Reading a Nanobody Interface, Edit by Edit

The target is a secretion protein from Burkholderiaceae. Its site poses a mixed chemical problem: greasy and aromatic residues (Phe30, Phe35, Leu37, Phe58, Leu98, Trp134) lie among charged ones (Glu31, Arg51, Glu63, Asp101, Arg112). A binder has to cover the first group without mishandling the second. How might a nanobody do both, using its three variable loops, CDR1 to CDR3?

Structures and outcomes here are computed, not measured: each verdict on binding rests on how a structure prediction model scored the modelled interface. Residues are numbered sequentially along each chain, not by an antibody scheme. In each round, the edits are made to the reference, the best design so far.

Target sequence: MDDTIRSPAGGDPVRRYLAARGLDTRLAHFEGSEFVLGRRVEWGELELSYRFQDGVVFICSVESLRPPEGIGGAVKRLVELLLDIAHEVPEVKEIRGLVTDDAGDREQRIARVRLKQVLMAEGAIEVEYDGARWLSLKVRS
Starting nanobody, the first reference: DVQLVESGGGLVQPGGSLRLSCAASESQQPFWYMAWYRQGPGEQRELVAVIADFGNTGYADSVKGRFTISRDNAKNMVYLLMSNLRPEDTAVYYCNRSRPVPWGQGTQVTVSS

Round 1. Problem: Val50 sits in the binder's CDR2. What does Val50Leu do, adding one carbon to a greasy side chain? Solution: It is predicted to be harmful, and the reference stays. Val50 packs on the target's Phe30 and Phe35; the model gives Leu50 no settled position. Greasiness is unchanged, so the added size may be what fits poorly in this setting, though the contacts cannot confirm it.

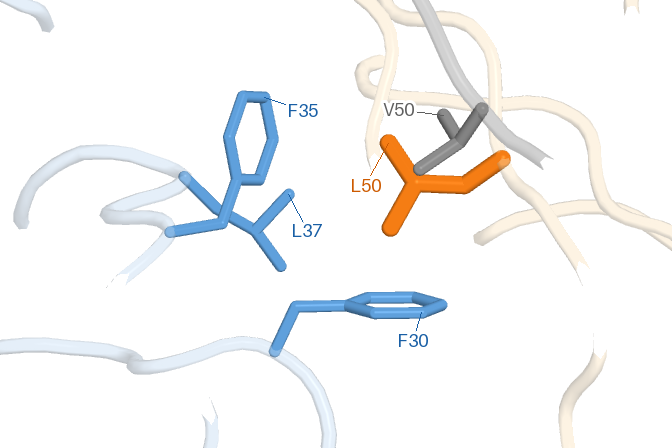
Val50Leu in close-up, old side chain gray and new one orange, with the target's Phe30, Phe35 and Leu37 in blue. Only one of the repeated predictions is pictured each time, with dashes for its possible hydrogen bonds; the description keeps to bonds found in a majority of the models.

Round 2. Problem: Three CDR1 edits, Gln29Gly, Trp32Val and Tyr33Trp, join Phe54Leu in CDR2. How does the set fare? Solution: It ranks worse than the reference, which is kept. Before the edits, Gln29 packs on the target's Val99 and Thr100, Trp32 on Leu37, Ser49 and Cys60, Tyr33 on Phe30 and Leu37, and Phe54 on Phe58. None of the replacements is placed reliably. Three of the four are smaller, so lost coverage is a plausible cause, but no single edit can be blamed.

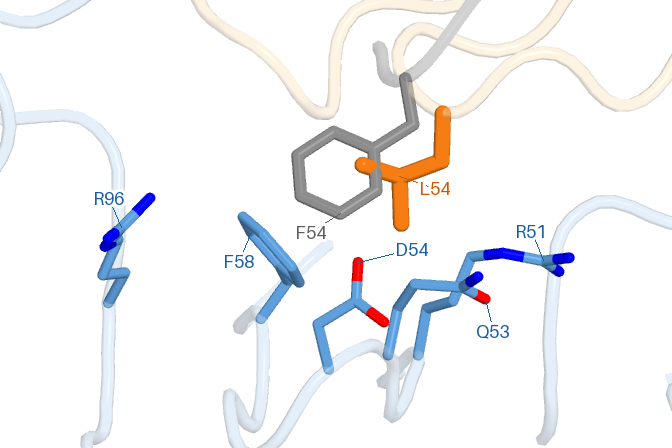
Phe54Leu in close-up, with the target's Arg51, Gln53, Asp54, Phe58 and Arg96.

Round 3. Problem: Gln29Val, Phe31Asp and Trp32Tyr alter CDR1, while Arg99Asp reverses a charge in CDR3. What follows? Solution: Predicted affinity falls by a large margin, and the reference stands. Phe31 only grazes the target's Leu98, and Arg99 packs on Ala103 and Arg112, with its own positive charge close to that arginine's. The new contacts are too uncertain to read. One likely cost is the charge of Asp31 beside greasy Leu98, though four edits arrive together.

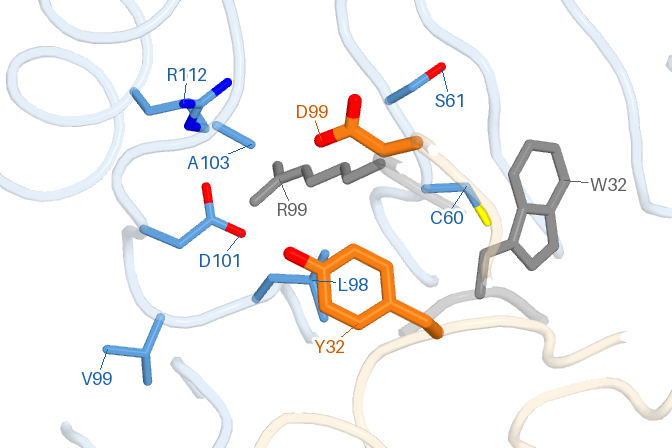
Trp32Tyr and Arg99Asp laid onto the earlier design's pose, with the target's Cys60, Ser61, Leu98, Val99, Asp101, Ala103 and Arg112.

Round 4. Problem: Gln29Phe and Pro30Met enlarge CDR1; Val50Arg and Ala52Phe enlarge CDR2. Does bulk pay? Solution: The set is predicted to be very harmful, so the reference is unchanged. Pro30 packs on the target's Leu98, Ala132 and Trp134, Val50 on Phe30 and Phe35, and Ala52 on Phe35. The model cannot place the larger side chains with confidence. Arg50 would bring a charge to a spot lined by two phenylalanines, which probably hurts, but its share of the loss is unknown.

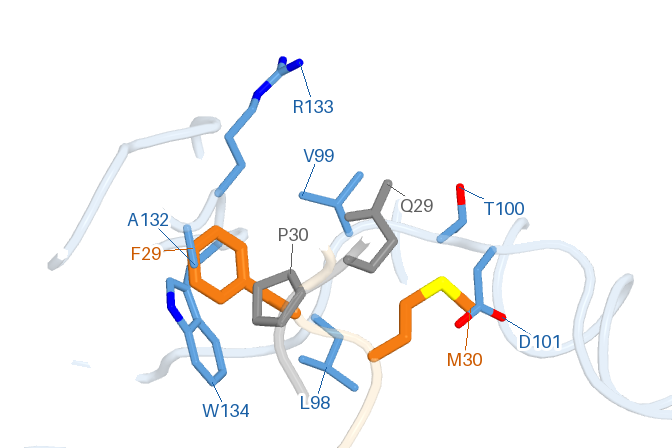
Gln29Phe and Pro30Met laid onto the earlier design's pose, with the target's Leu98, Val99, Thr100, Asp101, Ala132, Arg133 and Trp134.

Round 5. Problem: Arg99Tyr, alone in CDR3, trades a positive charge for an aromatic ring. Which is preferred? Solution: Neither, clearly; the modelled interaction is about as strong as before, and the edit is not carried forward. Arg99 packs on the target's Ala103 and Arg112, near the latter's like charge. Tyr99 keeps Ala103, adds Ser61 and hydrogen-bonds to the backbone of Val62, while the binder's Pro30 loses Leu98. Relief from the like charge may offset the lost packing.

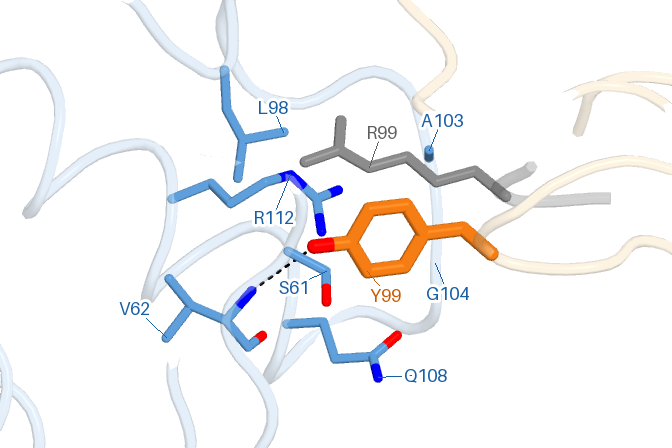
Arg99Tyr in close-up, with the target's Ser61, Val62, Leu98, Ala103, Gly104, Gln108 and Arg112.

Round 6. Problem: CDR1 takes Gln29Arg and Trp32Met; CDR2 takes Ala52Val and Asn56Trp. What is the combined effect? Solution: The design ranks worse, and the reference remains. Gln29 packs on the target's Val99 and Thr100, Trp32 on Leu37, Ser49 and Cys60, and Ala52 on Phe35, while Asn56 merely brushes Phe35, Arg51 and Gln53. No replacement has a dependable position, so the contacts do not explain the loss or divide it among the edits.

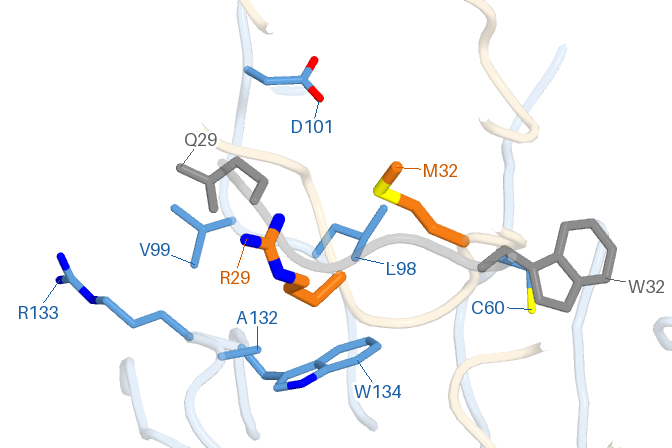
Trp32Met and Gln29Arg laid onto the earlier design's pose, with the target's Cys60, Leu98, Val99, Asp101, Ala132, Arg133 and Trp134.

Round 7. Problem: Trp32Asn and Tyr33Leu in CDR1, Phe54Ala in CDR2 and Arg99Gly in CDR3 all trim side chains. Can the site spare them? Solution: Apparently not all of them: the modelled interaction gets weaker, and the reference holds. Trp32 packs on the target's Leu37, Ser49 and Cys60, and Phe54 on Phe58; Tyr33 and Arg99 also make contacts. The new arrangement is unresolved. Polar Asn32 seems a poor match for greasy neighbors, but the separate effects stay hidden.

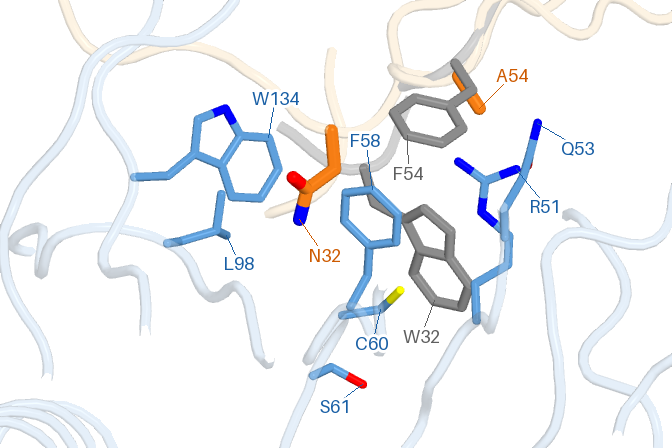
Trp32Asn and Phe54Ala laid onto the earlier design's pose, with the target's Arg51, Gln53, Phe58, Cys60, Ser61, Leu98 and Trp134.

Round 8. Problem: Val50Leu returns, now with Gly58Ile, also in CDR2. What does the pair do? Solution: It is predicted to be strongly harmful, and the reference is retained. Val50 packs on the target's Phe30 and Phe35, while Gly58, with no side chain, just grazes Phe35. Neither new residue is confidently placed. Val50Leu alone also ranks worse, but less severely, so bulk at position 58 may add to the damage.

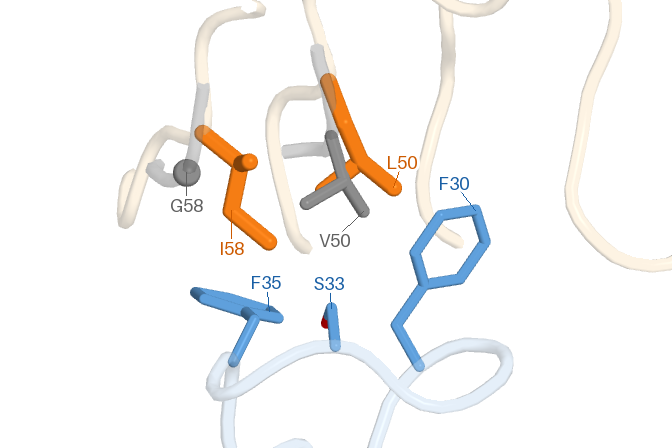
Val50Leu and Gly58Ile in close-up, with the target's Phe30, Ser33 and Phe35.

Round 9. Problem: Tyr33Ile in CDR1 joins Val50Leu, Asp53Leu and Asn56Trp in CDR2. What happens when a charge and a polar group give way to greasy side chains? Solution: Predicted affinity rises, and this design becomes the reference. Asp53 gives up its salt bridge with the target's Arg51, but Leu53 packs on Leu98 and Trp134. Trp56 packs on Thr4, Val36, Leu37 and Arg51, where Asn56 made only light contact. Ile33 still packs on Phe30 and Leu37, and Leu50 on Phe30 and Phe35. The pose shifts too: the binder's Asn73 hydrogen-bonds to the backbone of Asp130, and Trp32 gains Trp134 but loses Leu37 and Ser49. Better greasy coverage is the likely theme, with credit shared by all four edits.

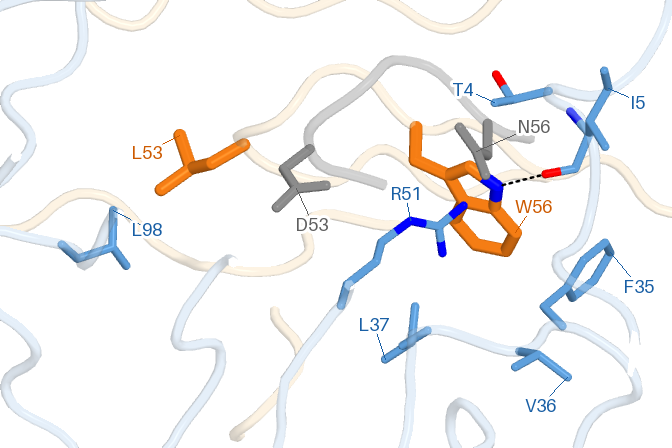
Asn56Trp and Asp53Leu in close-up, with the target's Thr4, Ile5, Phe35, Val36, Leu37, Arg51 and Leu98.

Round 10. Problem: Ile33Leu in CDR1 reshapes a greasy side chain, and Gly55Asp in CDR2 adds a negative charge. Is the pair tolerated? Solution: It ranks worse, so the reference is kept. Leu33 holds the same contacts as Ile33, with the target's Phe30 and Leu37. Position 55 skims Thr4 before and after, and the binder's Phe54 even gains packing on Tyr129. The contacts leave the loss unexplained.

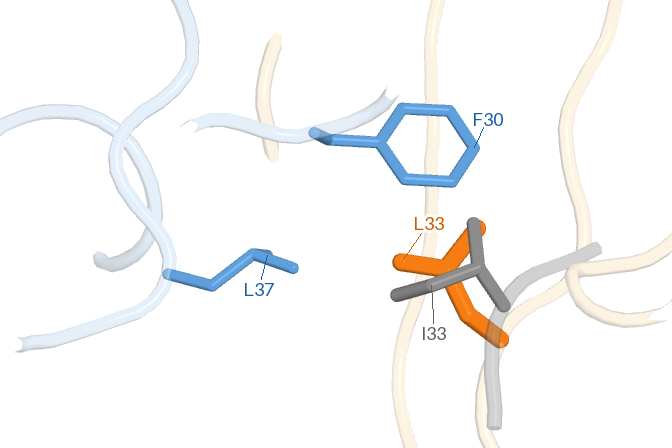
Ile33Leu in close-up, with the target's Phe30 and Leu37.

Round 11. Problem: Ser98Glu puts a negative charge in CDR3. Does the site respond? Solution: Hardly; the edit is predicted to be harmless, with no real change, and the reference stays. Ser98 lightly touches the target's Phe30 and Glu31, whereas Glu98 comes near Asp101. Two negative charges would be expected to repel, which may be why the new acid brings no gain.

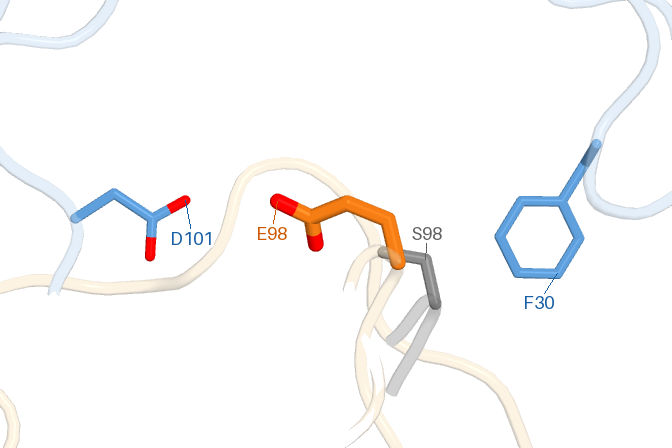
Ser98Glu in close-up, with the target's Phe30 and Asp101.

Round 12. Problem: Ile33Lys in CDR1, Leu53Phe and Trp56Glu in CDR2, and Arg99Lys in CDR3 are made together. What do they do? Solution: The modelled interaction becomes much weaker, and the reference survives. Ile33 packs on the target's Phe30 and Leu37, Leu53 on Leu98 and Trp134, and Trp56 on Thr4, Val36, Leu37 and Arg51. Arg99 lies near the like charge of Arg112. The new side chains have no trustworthy placement. Charges at 33 and 56 in place of greasy groups are the probable trouble, though not separable from the rest.

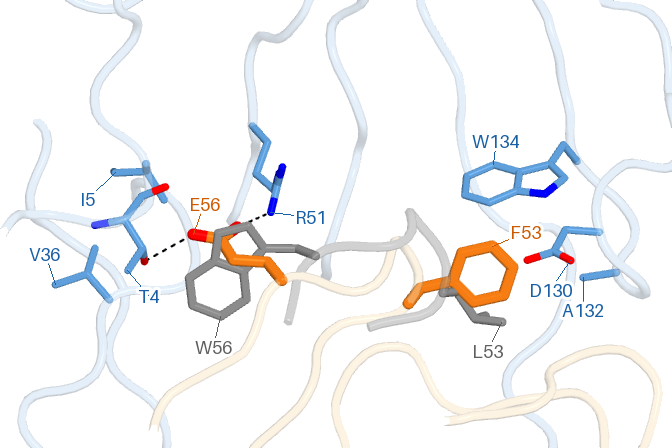
Trp56Glu and Leu53Phe in close-up, with the target's Thr4, Ile5, Val36, Arg51, Asp130, Ala132 and Trp134.

Round 13. Problem: Gly58Tyr, alone in CDR2, puts a large ring where there was no side chain. Is more contact better? Solution: Not here: predicted affinity drops sharply, and the reference is unchanged. Tyr58 does pack on the target's Phe35, which Gly58 only grazes. Yet the pose shifts, the binder's Leu47 loses Phe35, and Trp56 loses Thr4. The ring's size probably disturbs its neighbors.

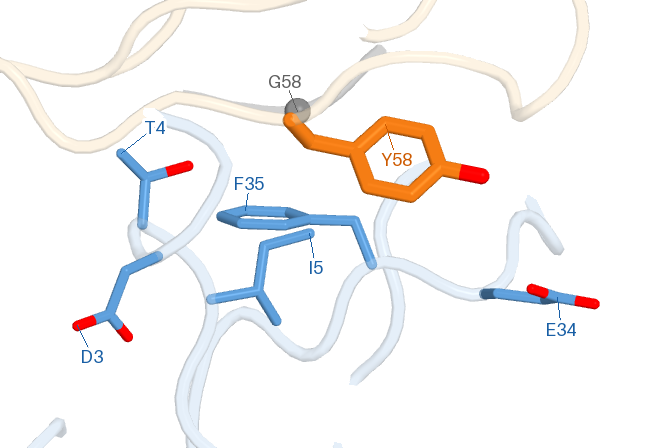
Gly58Tyr in close-up, with the target's Asp3, Thr4, Ile5, Glu34 and Phe35.

Round 14. Problem: Trp56Tyr, in CDR2, swaps one aromatic side chain for a smaller one. Does the site notice? Solution: Yes, the edit is predicted to be helpful, and it enters the reference. Tyr56 gives up the target's Thr4 and Val36, keeps Leu37 and Arg51, and gains Phe35. Elsewhere on the binder, Gln29 hydrogen-bonds to the backbone of Arg133, Trp32 packs on Phe58, and the backbone of Phe54 hydrogen-bonds to Gln53. A slimmer ring may let the surrounding loops settle better.

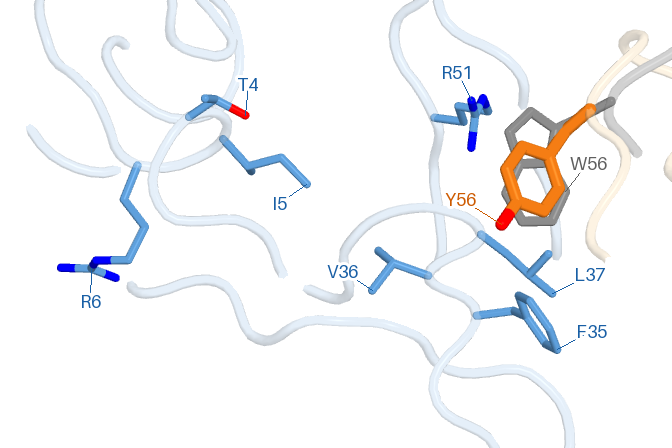
Trp56Tyr in close-up, with the target's Thr4, Ile5, Arg6, Phe35, Val36, Leu37 and Arg51.

Round 15. Problem: Phe31Tyr and Trp32Leu are neighboring edits in CDR1. What comes of a new hydroxyl and a lost ring? Solution: The pair ranks better and becomes the reference. Leu32 gives up the target's Phe58 but still packs on Cys60, Leu98 and Trp134. Tyr31 brushes Leu98, where Phe31 had no steady contact, and the binder's Ser98 now packs on Phe30. A compact greasy side chain seems sufficient at 32, though the two edits' contributions cannot be split.

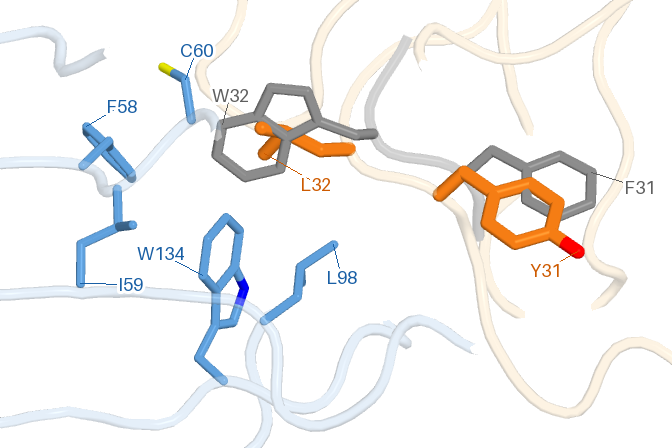
Trp32Leu and Phe31Tyr in close-up, with the target's Phe58, Ile59, Cys60, Leu98 and Trp134.

Round 16. Problem: Gly58Leu, in CDR2, offers a greasy side chain smaller than tyrosine. Does this one fit? Solution: It is predicted to be severely harmful, so the reference stays. Leu58 packs on the target's Phe35, and the binder's Tyr56 gains a hydrogen bond to Arg51. Against that, Tyr37 loses its hydrogen bond to Glu31, and Arg99 its salt bridge with Glu63. Those polar losses plausibly outweigh the added packing.

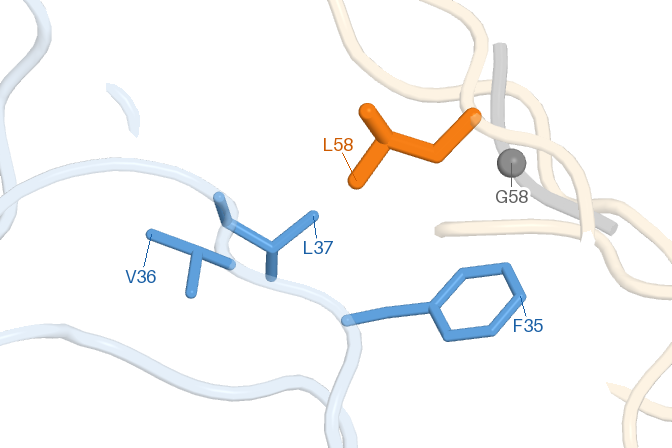
Gly58Leu in close-up, with the target's Phe35, Val36 and Leu37.

Round 17. Problem: Tyr56Trp restores the larger ring in CDR2, while Arg99Ser removes a charge from CDR3. What is the result? Solution: Predicted affinity falls steeply, and the reference is kept. Tyr56 packs on the target's Phe35 and Leu37; Trp56 packs on Arg51 instead. Arg99 has a salt bridge with Glu63 and a hydrogen bond to Gln108, while Ser99 just skims Gly104. An uncharged serine cannot replace that salt bridge, a likely part of the loss, but the edits are not tested apart here.

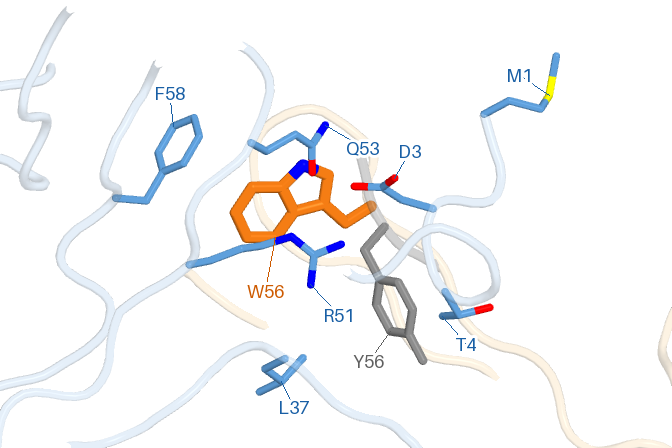
Tyr56Trp in close-up, with the target's Met1, Asp3, Thr4, Leu37, Arg51, Gln53 and Phe58.

Round 18. Problem: Gln29Ser, in CDR1, keeps a polar side chain but shortens it. Is polarity enough? Solution: It seems not; the edit ranks worse, and the reference stands. Gln29 hydrogen-bonds both to the target's Thr100 and to that residue's backbone. Ser29 only grazes Val99, and both bonds disappear. The shorter side chain probably lacks the reach.

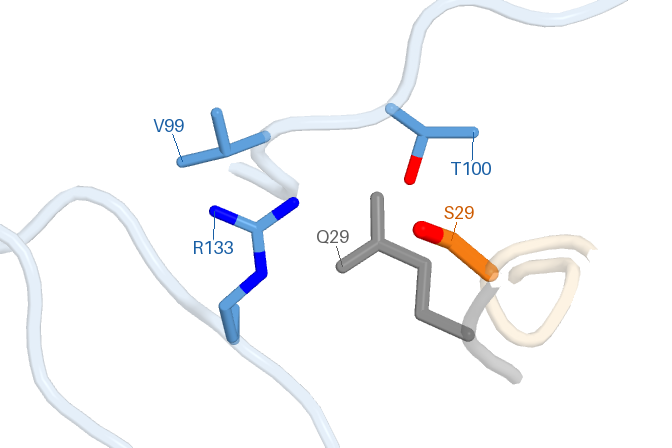
Gln29Ser in close-up, with the target's Val99, Thr100 and Arg133.

The best design overall is the one reached in round 15. It carries Phe31Tyr, Trp32Leu, Tyr33Ile, Val50Leu, Asp53Leu and Asn56Tyr, and is predicted to bind far better than the start, with moderate confidence in its modelled interface.

Final nanobody: DVQLVESGGGLVQPGGSLRLSCAASESQQPYLIMAWYRQGPGEQRELVALIALFGYTGYADSVKGRFTISRDNAKNMVYLLMSNLRPEDTAVYYCNRSRPVPWGQGTQVTVSS

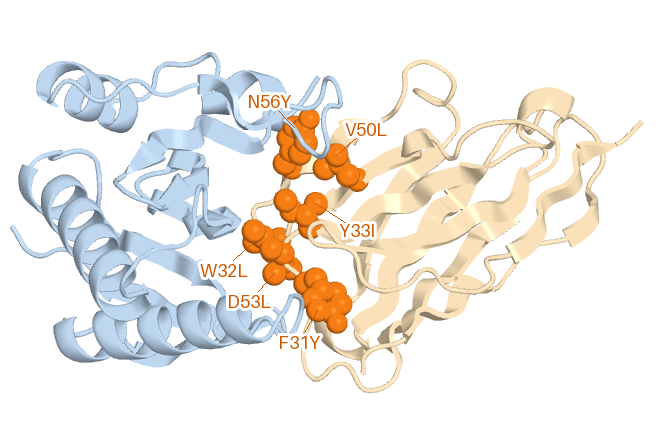
The whole final complex, target pale blue and binder pale orange, with the side chains that differ from the start as orange spheres.

What does this target want from a binder? The predictions favor compact greasy side chains at 32, 33, 50 and 53, facing Phe30, Phe35, Leu37, Leu98 and Trp134. Leucine at 50 depends on its setting: it ranks worse alone in the starting design, yet belongs to the winning set of round 9. At 56 they favor an aromatic residue, with tyrosine ahead of tryptophan in the one direct comparison. Gln29 looks worth keeping for its bonds to Thr100, since every set that replaces it ranks worse. Arg99 is best kept once it pairs with Glu63, although tyrosine does about as well in the starting design. Position 58 should stay glycine: isoleucine, tyrosine and leucine all accompany large predicted losses, the latter two as single edits. Charges placed against the greasy patch, at 31, 33, 50 or 56, appear only in sets that rank far worse, so they are best avoided, even though no round isolates their effect.